# Editing an antibody against a RelE/ParE family toxin

The target is a type II toxin-antitoxin system toxin of the RelE/ParE family, from Verrucomicrobiota, possibly just one domain of it. The site is mostly helical, with one strand residue. The binder is an antibody Fv.

Target: MSRTLLYHSAIQREIRGILNYYEDISEQLADDFWDELTSAFDYARRFPFLHHFDPSGRRRCNLKRFPYHFLFLVTDLEIKVTVVRHNSRNPDYGALRR

Starting binder: VH: EVQLQQSGAELVKPGASVKLSCTASGFFPAVYVMHWVKQRPEQGLEWIGRIEFDKGEAKYDPKFQGKATITADTSSNTAYLQLSSLTSEDTAVYYCARDTRFAYWGQGTTLTVSS VL: DIVLTQSQKFMSTSVGDRVSVTCKASQNIGNNLAWYQQKPGQSPKALIYSASTRASGVPDRFTGSGSGTDFTLTISNVQSEDLAEYFCQQYYNVLFTFGGGTKLEIK

All structures and binding effects here come from evaluating computer-modelled interfaces, and none is measured.

Binder residues carry VH or VL, and unprefixed residues are the target's. Numbering is sequential along each chain. Each candidate edits the incumbent, the best design so far.

## VH Y32R + VH V33P

Does this pair strengthen or weaken the predicted complex?

Result: Strengthens it. In CDR-H1, VH Y32 hydrogen-bonds to E23 and D31. Arginine forms salt bridges with both, plausibly a better match for these acids. VH P33 makes no steady contact, but the pose shifts and VH F27 gains packing, so the credit is uncertain. This becomes the incumbent.

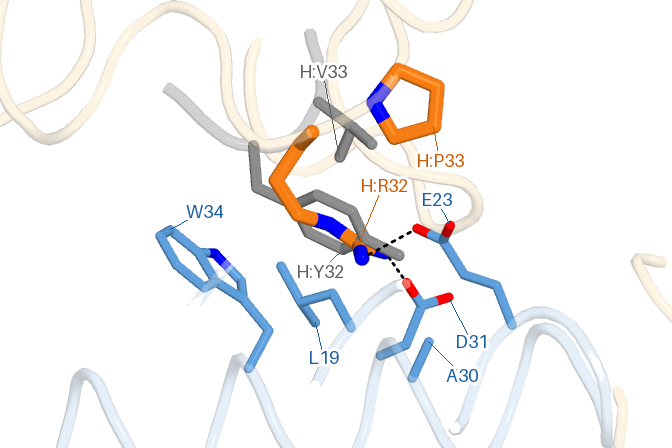
VH Y32R + VH V33P near target E23, D31 and W34, with old side chains gray, new ones orange and target residues blue. Dashes in these pictures mark polar contacts in a single prediction; the text counts only contacts that most of the models share.

## VH F27W + VH F28Y + VL Y49N + VL S50I

Pick the word for this variant's predicted binding: stronger or weaker?

Result: Much weaker, with no reliable pose. The incumbent's two CDR-H1 phenylalanines cover a largely hydrophobic patch including Y7, I15, W34 and F41. Larger or more polar rings may fit it poorly, though the VL edits could also contribute.

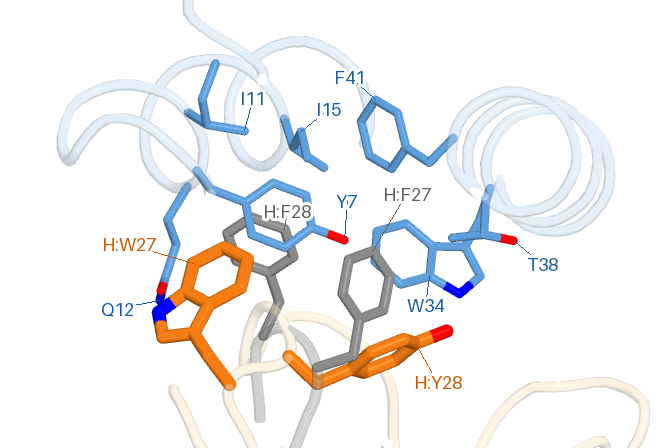
VH F27W + VH F28Y by target Y7, I15, W34 and F41.

## VH F28I + VH T100R

Does modelled binding get worse or better with these edits?

Result: Far worse, most likely. The edits remove a ring lying against Y7, I11 and W34, and a threonine that hydrogen-bonds to D31. No dependable pose emerges to show which matters.

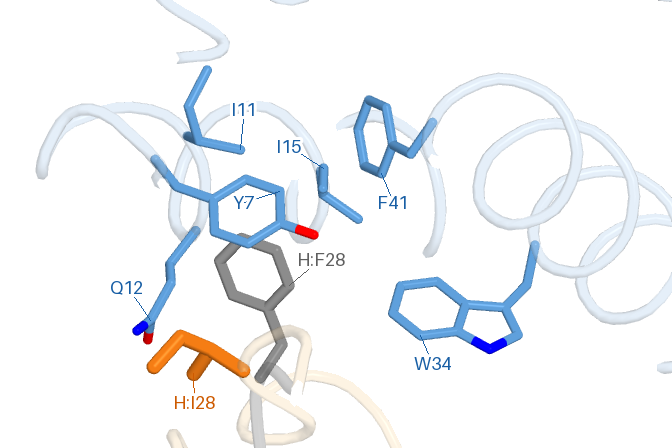
VH F28I by target Y7, I11, I15 and W34.

## VH D54L + VH K55P

Does this variant enhance predicted binding?

Result: No, it reduces it sharply, and the placement becomes uncertain. Leucine cannot keep VH D54's salt bridge with R16, and proline may distort CDR-H2.

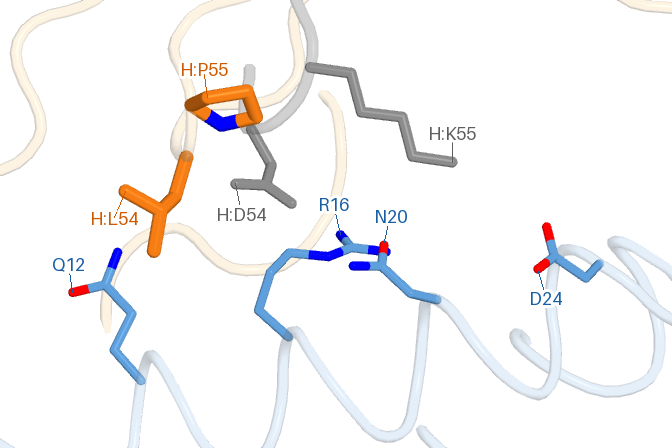
VH D54L + VH K55P near target R16 and N20.

## VL N32S + VL Y49H

Do these edits strengthen or weaken the modelled complex?

Result: They do neither. VL S32 turns a glancing contact with Q28 into a hydrogen bond, without evident benefit. VL position 49 makes no steady contact before or after. The incumbent stays.

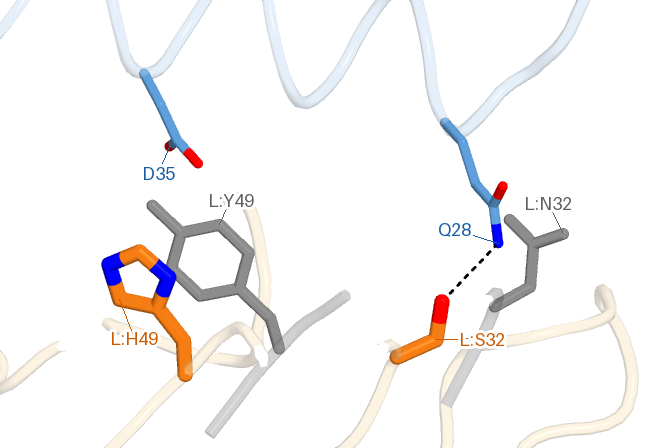
VL N32S + VL Y49H near target Q28 and D35.

## VH P33R + VH R101N

Is predicted binding stronger or weaker here?

Result: Much weaker, without a trustworthy pose. Asparagine lacks the charge for VH R101's salt bridge with D35. Replacing the proline might also unsettle CDR-H1.

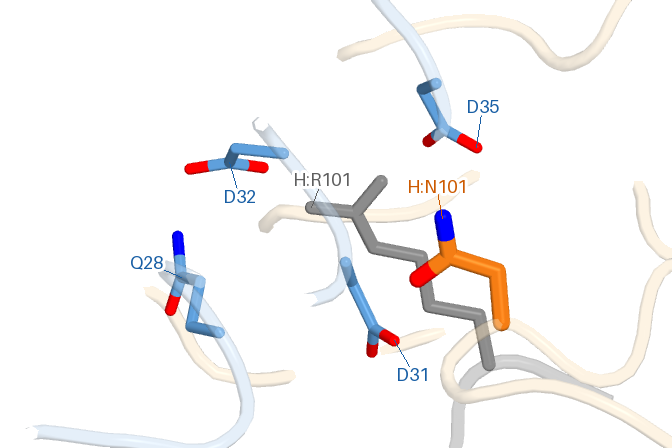
VH R101N laid onto the earlier design's pose, near target D31, D32 and D35.

## VH D54Q + VH D99F + VH T100N + VL N31S

Can you tell whether computed binding gets worse or better?

Result: Worse, most likely. VH F99 gains packing on D31 and W34, and VH N100 hydrogen-bonds to E27. However, VH Q54 loses the R16 salt bridge, while VH V31 leaves Q12 and VH R32 leaves W34. Those losses may outweigh the gains.

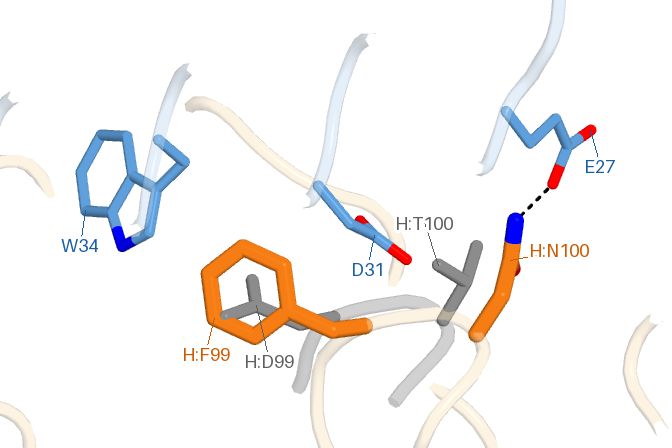
VH D99F + VH T100N by target E27, D31 and W34.

## VH F27W + VH D99L

Does this pair enhance modelled binding?

Result: No, it reduces it. VH F27 reaches Y7, W34, T38 and F41, whereas tryptophan keeps only Y7, suggesting that the larger ring fits badly. VH L99 finds no steady partner.

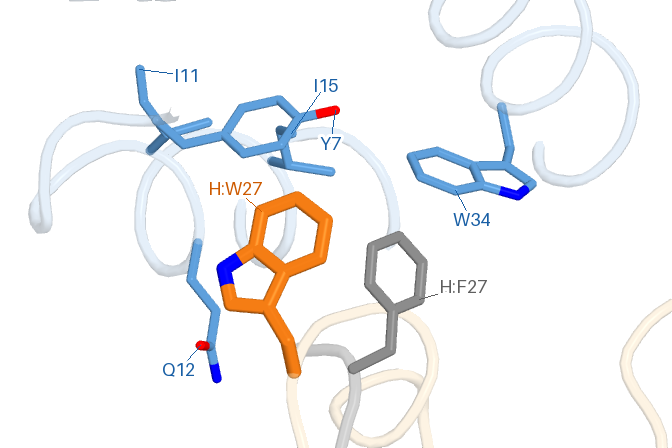
VH F27W, with the old binder laid onto the new pose, near target Y7 and W34.

## VH V31L + VH T100S + VL N32L

Does this trio strengthen or weaken the predicted complex?

Result: Strengthens it. VH L31 keeps valine's contacts with Q12, L19 and W34, and adds I15 and R16, including a backbone hydrogen bond to R16. The longer side chain probably fills this surface better. VH S100 retains the D31 hydrogen bond, and VL L32 rests against Q28. All three edits carry forward.

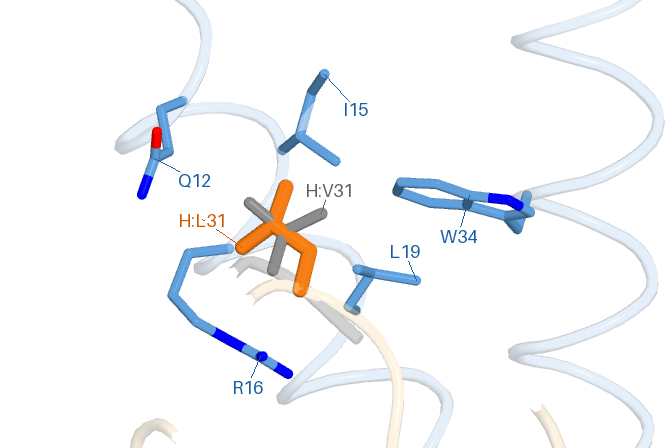
VH V31L among target Q12, I15, R16, L19 and W34.

## VH R101Y + VL Y49F

Which word fits the predicted binding: stronger or weaker?

Result: Weaker. In CDR-H3, VH R101 forms salt bridges with D32 and D35, while tyrosine merely grazes D35. Losing a positive charge beside these acids is the likely cost. VL F49 also loses a faint D35 contact.

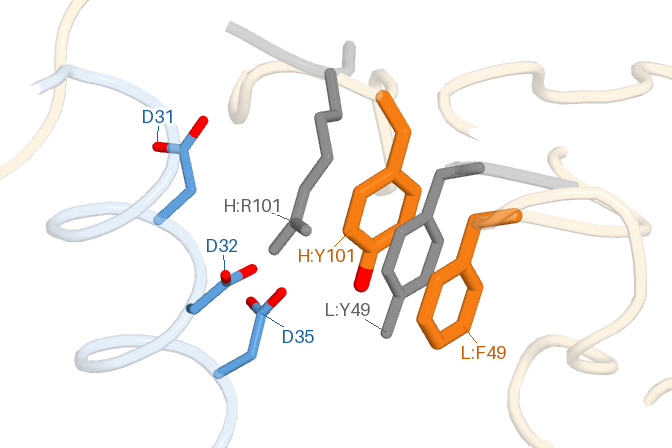
VH R101Y + VL Y49F near target D31, D32 and D35.

## VH R32Q + VH S100W + VL Y91F

Does modelled binding get worse or better this time?

Result: Worse, most likely. VH W100 packs broadly from L19 to W34, but neutral VH Q32 gives up the salt bridges with E23 and D31. The extra packing apparently cannot compensate. VL position 91 remains without steady contact.

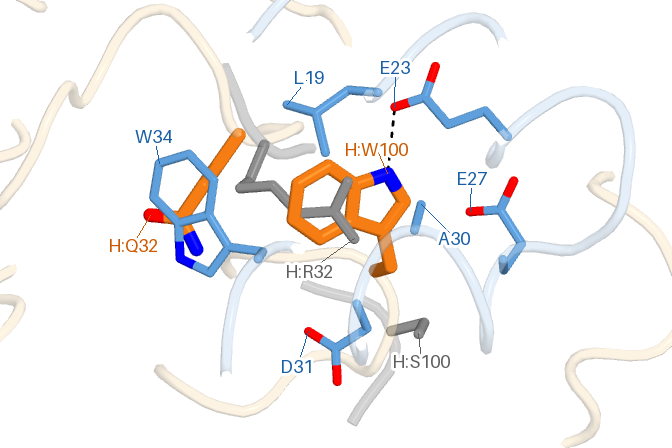
VH R32Q + VH S100W by target E23, E27, D31 and W34.

## VH F53P + VL F96Y

Do these edits enhance predicted binding?

Result: Yes, they enhance it. Neither position touches the target steadily before or after, so direct contacts do not explain the gain. VH K55 now meets R16 and hydrogen-bonds to N20, perhaps because proline reshapes CDR-H2. This is the new incumbent.

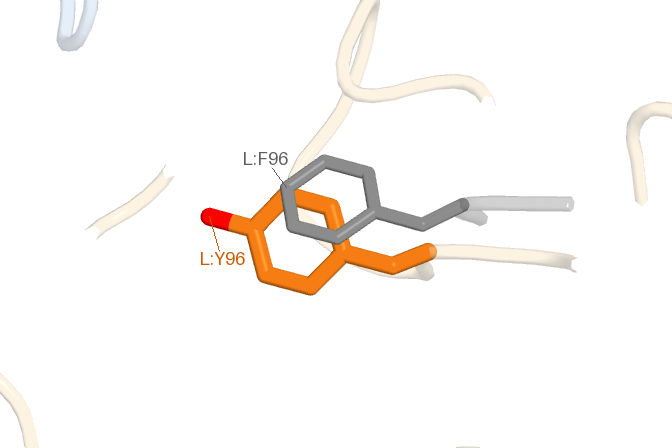
VL F96Y, with no target residue close enough to be drawn.

## VH A30S + VH S100F + VL L32N + VL Y91L

Does this set strengthen or weaken the computed complex?

Result: Strengthens it. VH F100 lies across E23, E27, A30 and D31, hydrogen-bonding to D31 through the backbone. VH S30 and the restored VL N32 add hydrogen bonds to Q12 and Q28 respectively, while VL L91 has no steady contact. VH R32 loses E23 but keeps D31. Added packing and polar bonds plausibly share the credit, and all four edits carry forward.

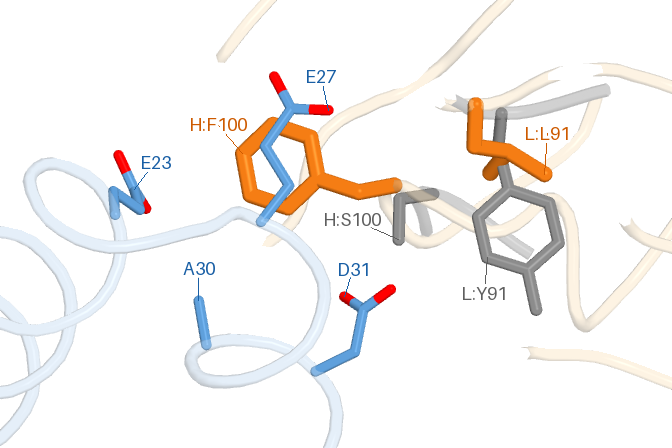
VH S100F + VL Y91L near target E23, E27, A30 and D31.

## VH F28Q + VH D54W

Is this variant's predicted binding stronger or weaker?

Result: Neither; about equal. VH Q28 keeps Q12 but loses Y7 and I11. VH W54 trades the R16 salt bridge for packing, which may offset the losses, though the contacts leave that unclear. The incumbent stays.

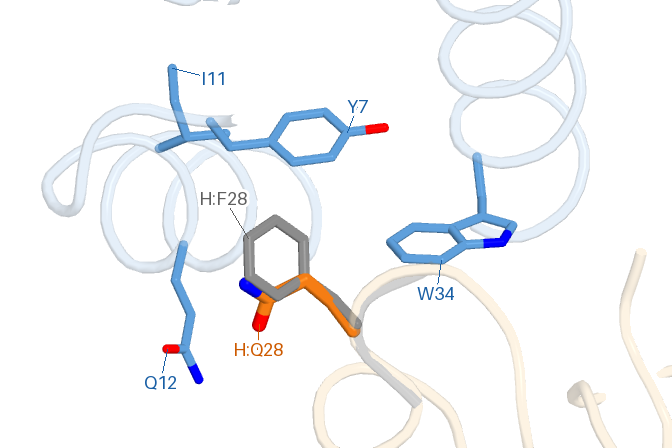
VH F28Q by target Y7, I11 and Q12.

## VH F28I + VH R32Y + VH F100S + VL A55Y

Would you expect binding to get worse or better?

Result: Far worse, most likely, and the model settles on no convincing pose. Two packing rings and the VH R32 salt bridge with D31 disappear together, so no single edit can be blamed.

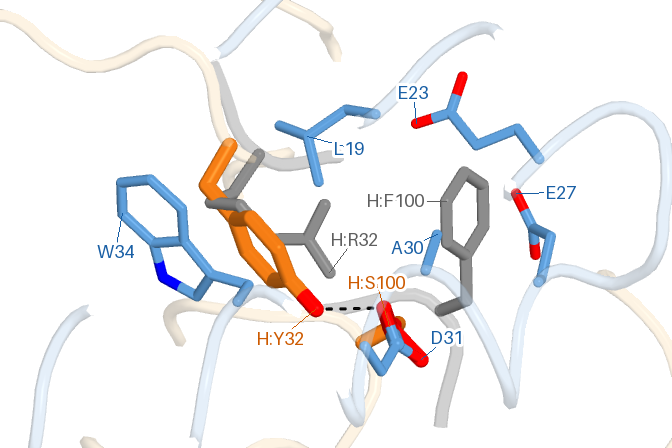
VH R32Y + VH F100S near target E23, E27, D31 and W34.

## VH F100I + VL S50N

Does this pair enhance computed binding?

Result: No, it reduces it greatly. Isoleucine keeps E27 and D31 but loses E23 and A30, perhaps because a branched chain covers the helix less well than a flat ring. VL N50 also loses serine's hydrogen bond to Q28, and VH E52 its salt bridge with R16.

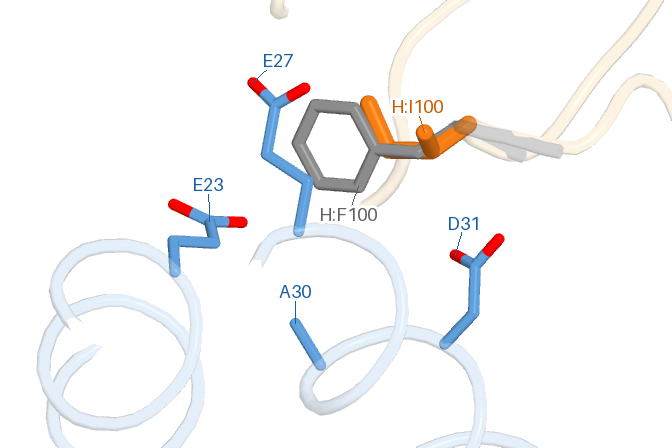
VH F100I against target E23, E27, A30 and D31.

## VH L31M + VH R32I + VH D99G + VH R101A

Do these edits strengthen or weaken the predicted complex?

Result: They weaken it greatly. VH M31 keeps most of leucine's contacts, and VH G99 removes a negative charge beside D31 and D35. But replacing both arginines erases their salt bridges with D31, D32 and D35, probably the larger effect.

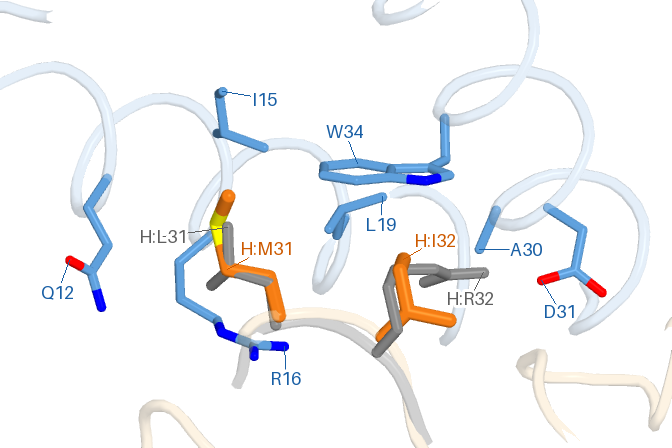
VH L31M + VH R32I near target I15, R16, D31 and W34.

## What this target wants

The best design is the incumbent established by VH A30S + VH S100F + VL L32N + VL Y91L. Its modelled interface is confident, and it is predicted to bind far better than the start.

Final binder: VH: EVQLQQSGAELVKPGASVKLSCTASGFFPSLRPMHWVKQRPEQGLEWIGRIEPDKGEAKYDPKFQGKATITADTSSNTAYLQLSSLTSEDTAVYYCARDFRFAYWGQGTTLTVSS VL: DIVLTQSQKFMSTSVGDRVSVTCKASQNIGNNLAWYQQKPGQSPKALIYSASTRASGVPDRFTGSGSGTDFTLTISNVQSEDLAEYFCQQLYNVLYTFGGGTKLEIK

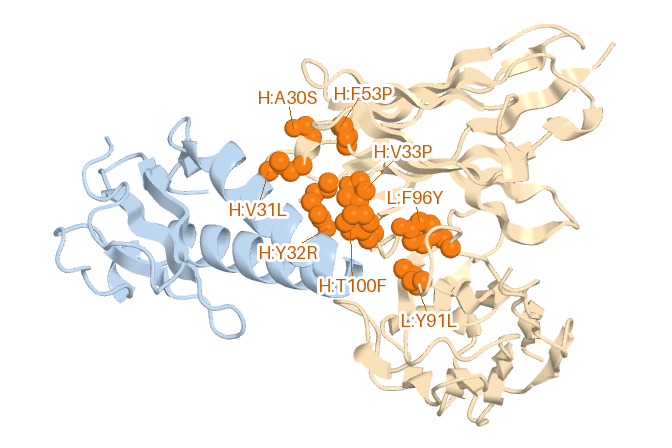
The final complex, with the target pale blue, the binder pale orange and side chains that differ from the start as orange spheres.

Every candidate combines edits, so individual preferences are inferences. The predictions favor hydrophobic CDR-H1 side chains over the patch around Y7, I15 and W34, especially phenylalanine at VH 27 and leucine at VH 31. Phenylalanine also suits VH 28, although one variant with glutamine there holds level.

On the acidic helix, they favor arginine at VH 32 for D31 and at VH 101 for D32 and D35, with phenylalanine at VH 100 lying along the surface. Polar partners complete the interface: VH S30 for Q12, VH E52 and VH D54 for R16, VH K55 for N20 and E23, VH R50 and VL Y96 for E27, and VL N31, VL N32 and VL S50 for Q28.

The predictions disfavor replacing either of those two arginines with a neutral residue, tryptophan at VH 27, and isoleucine at VH 28 or VH 100. Extra contacts alone are a poor guide, particularly when they come at the cost of salt bridges.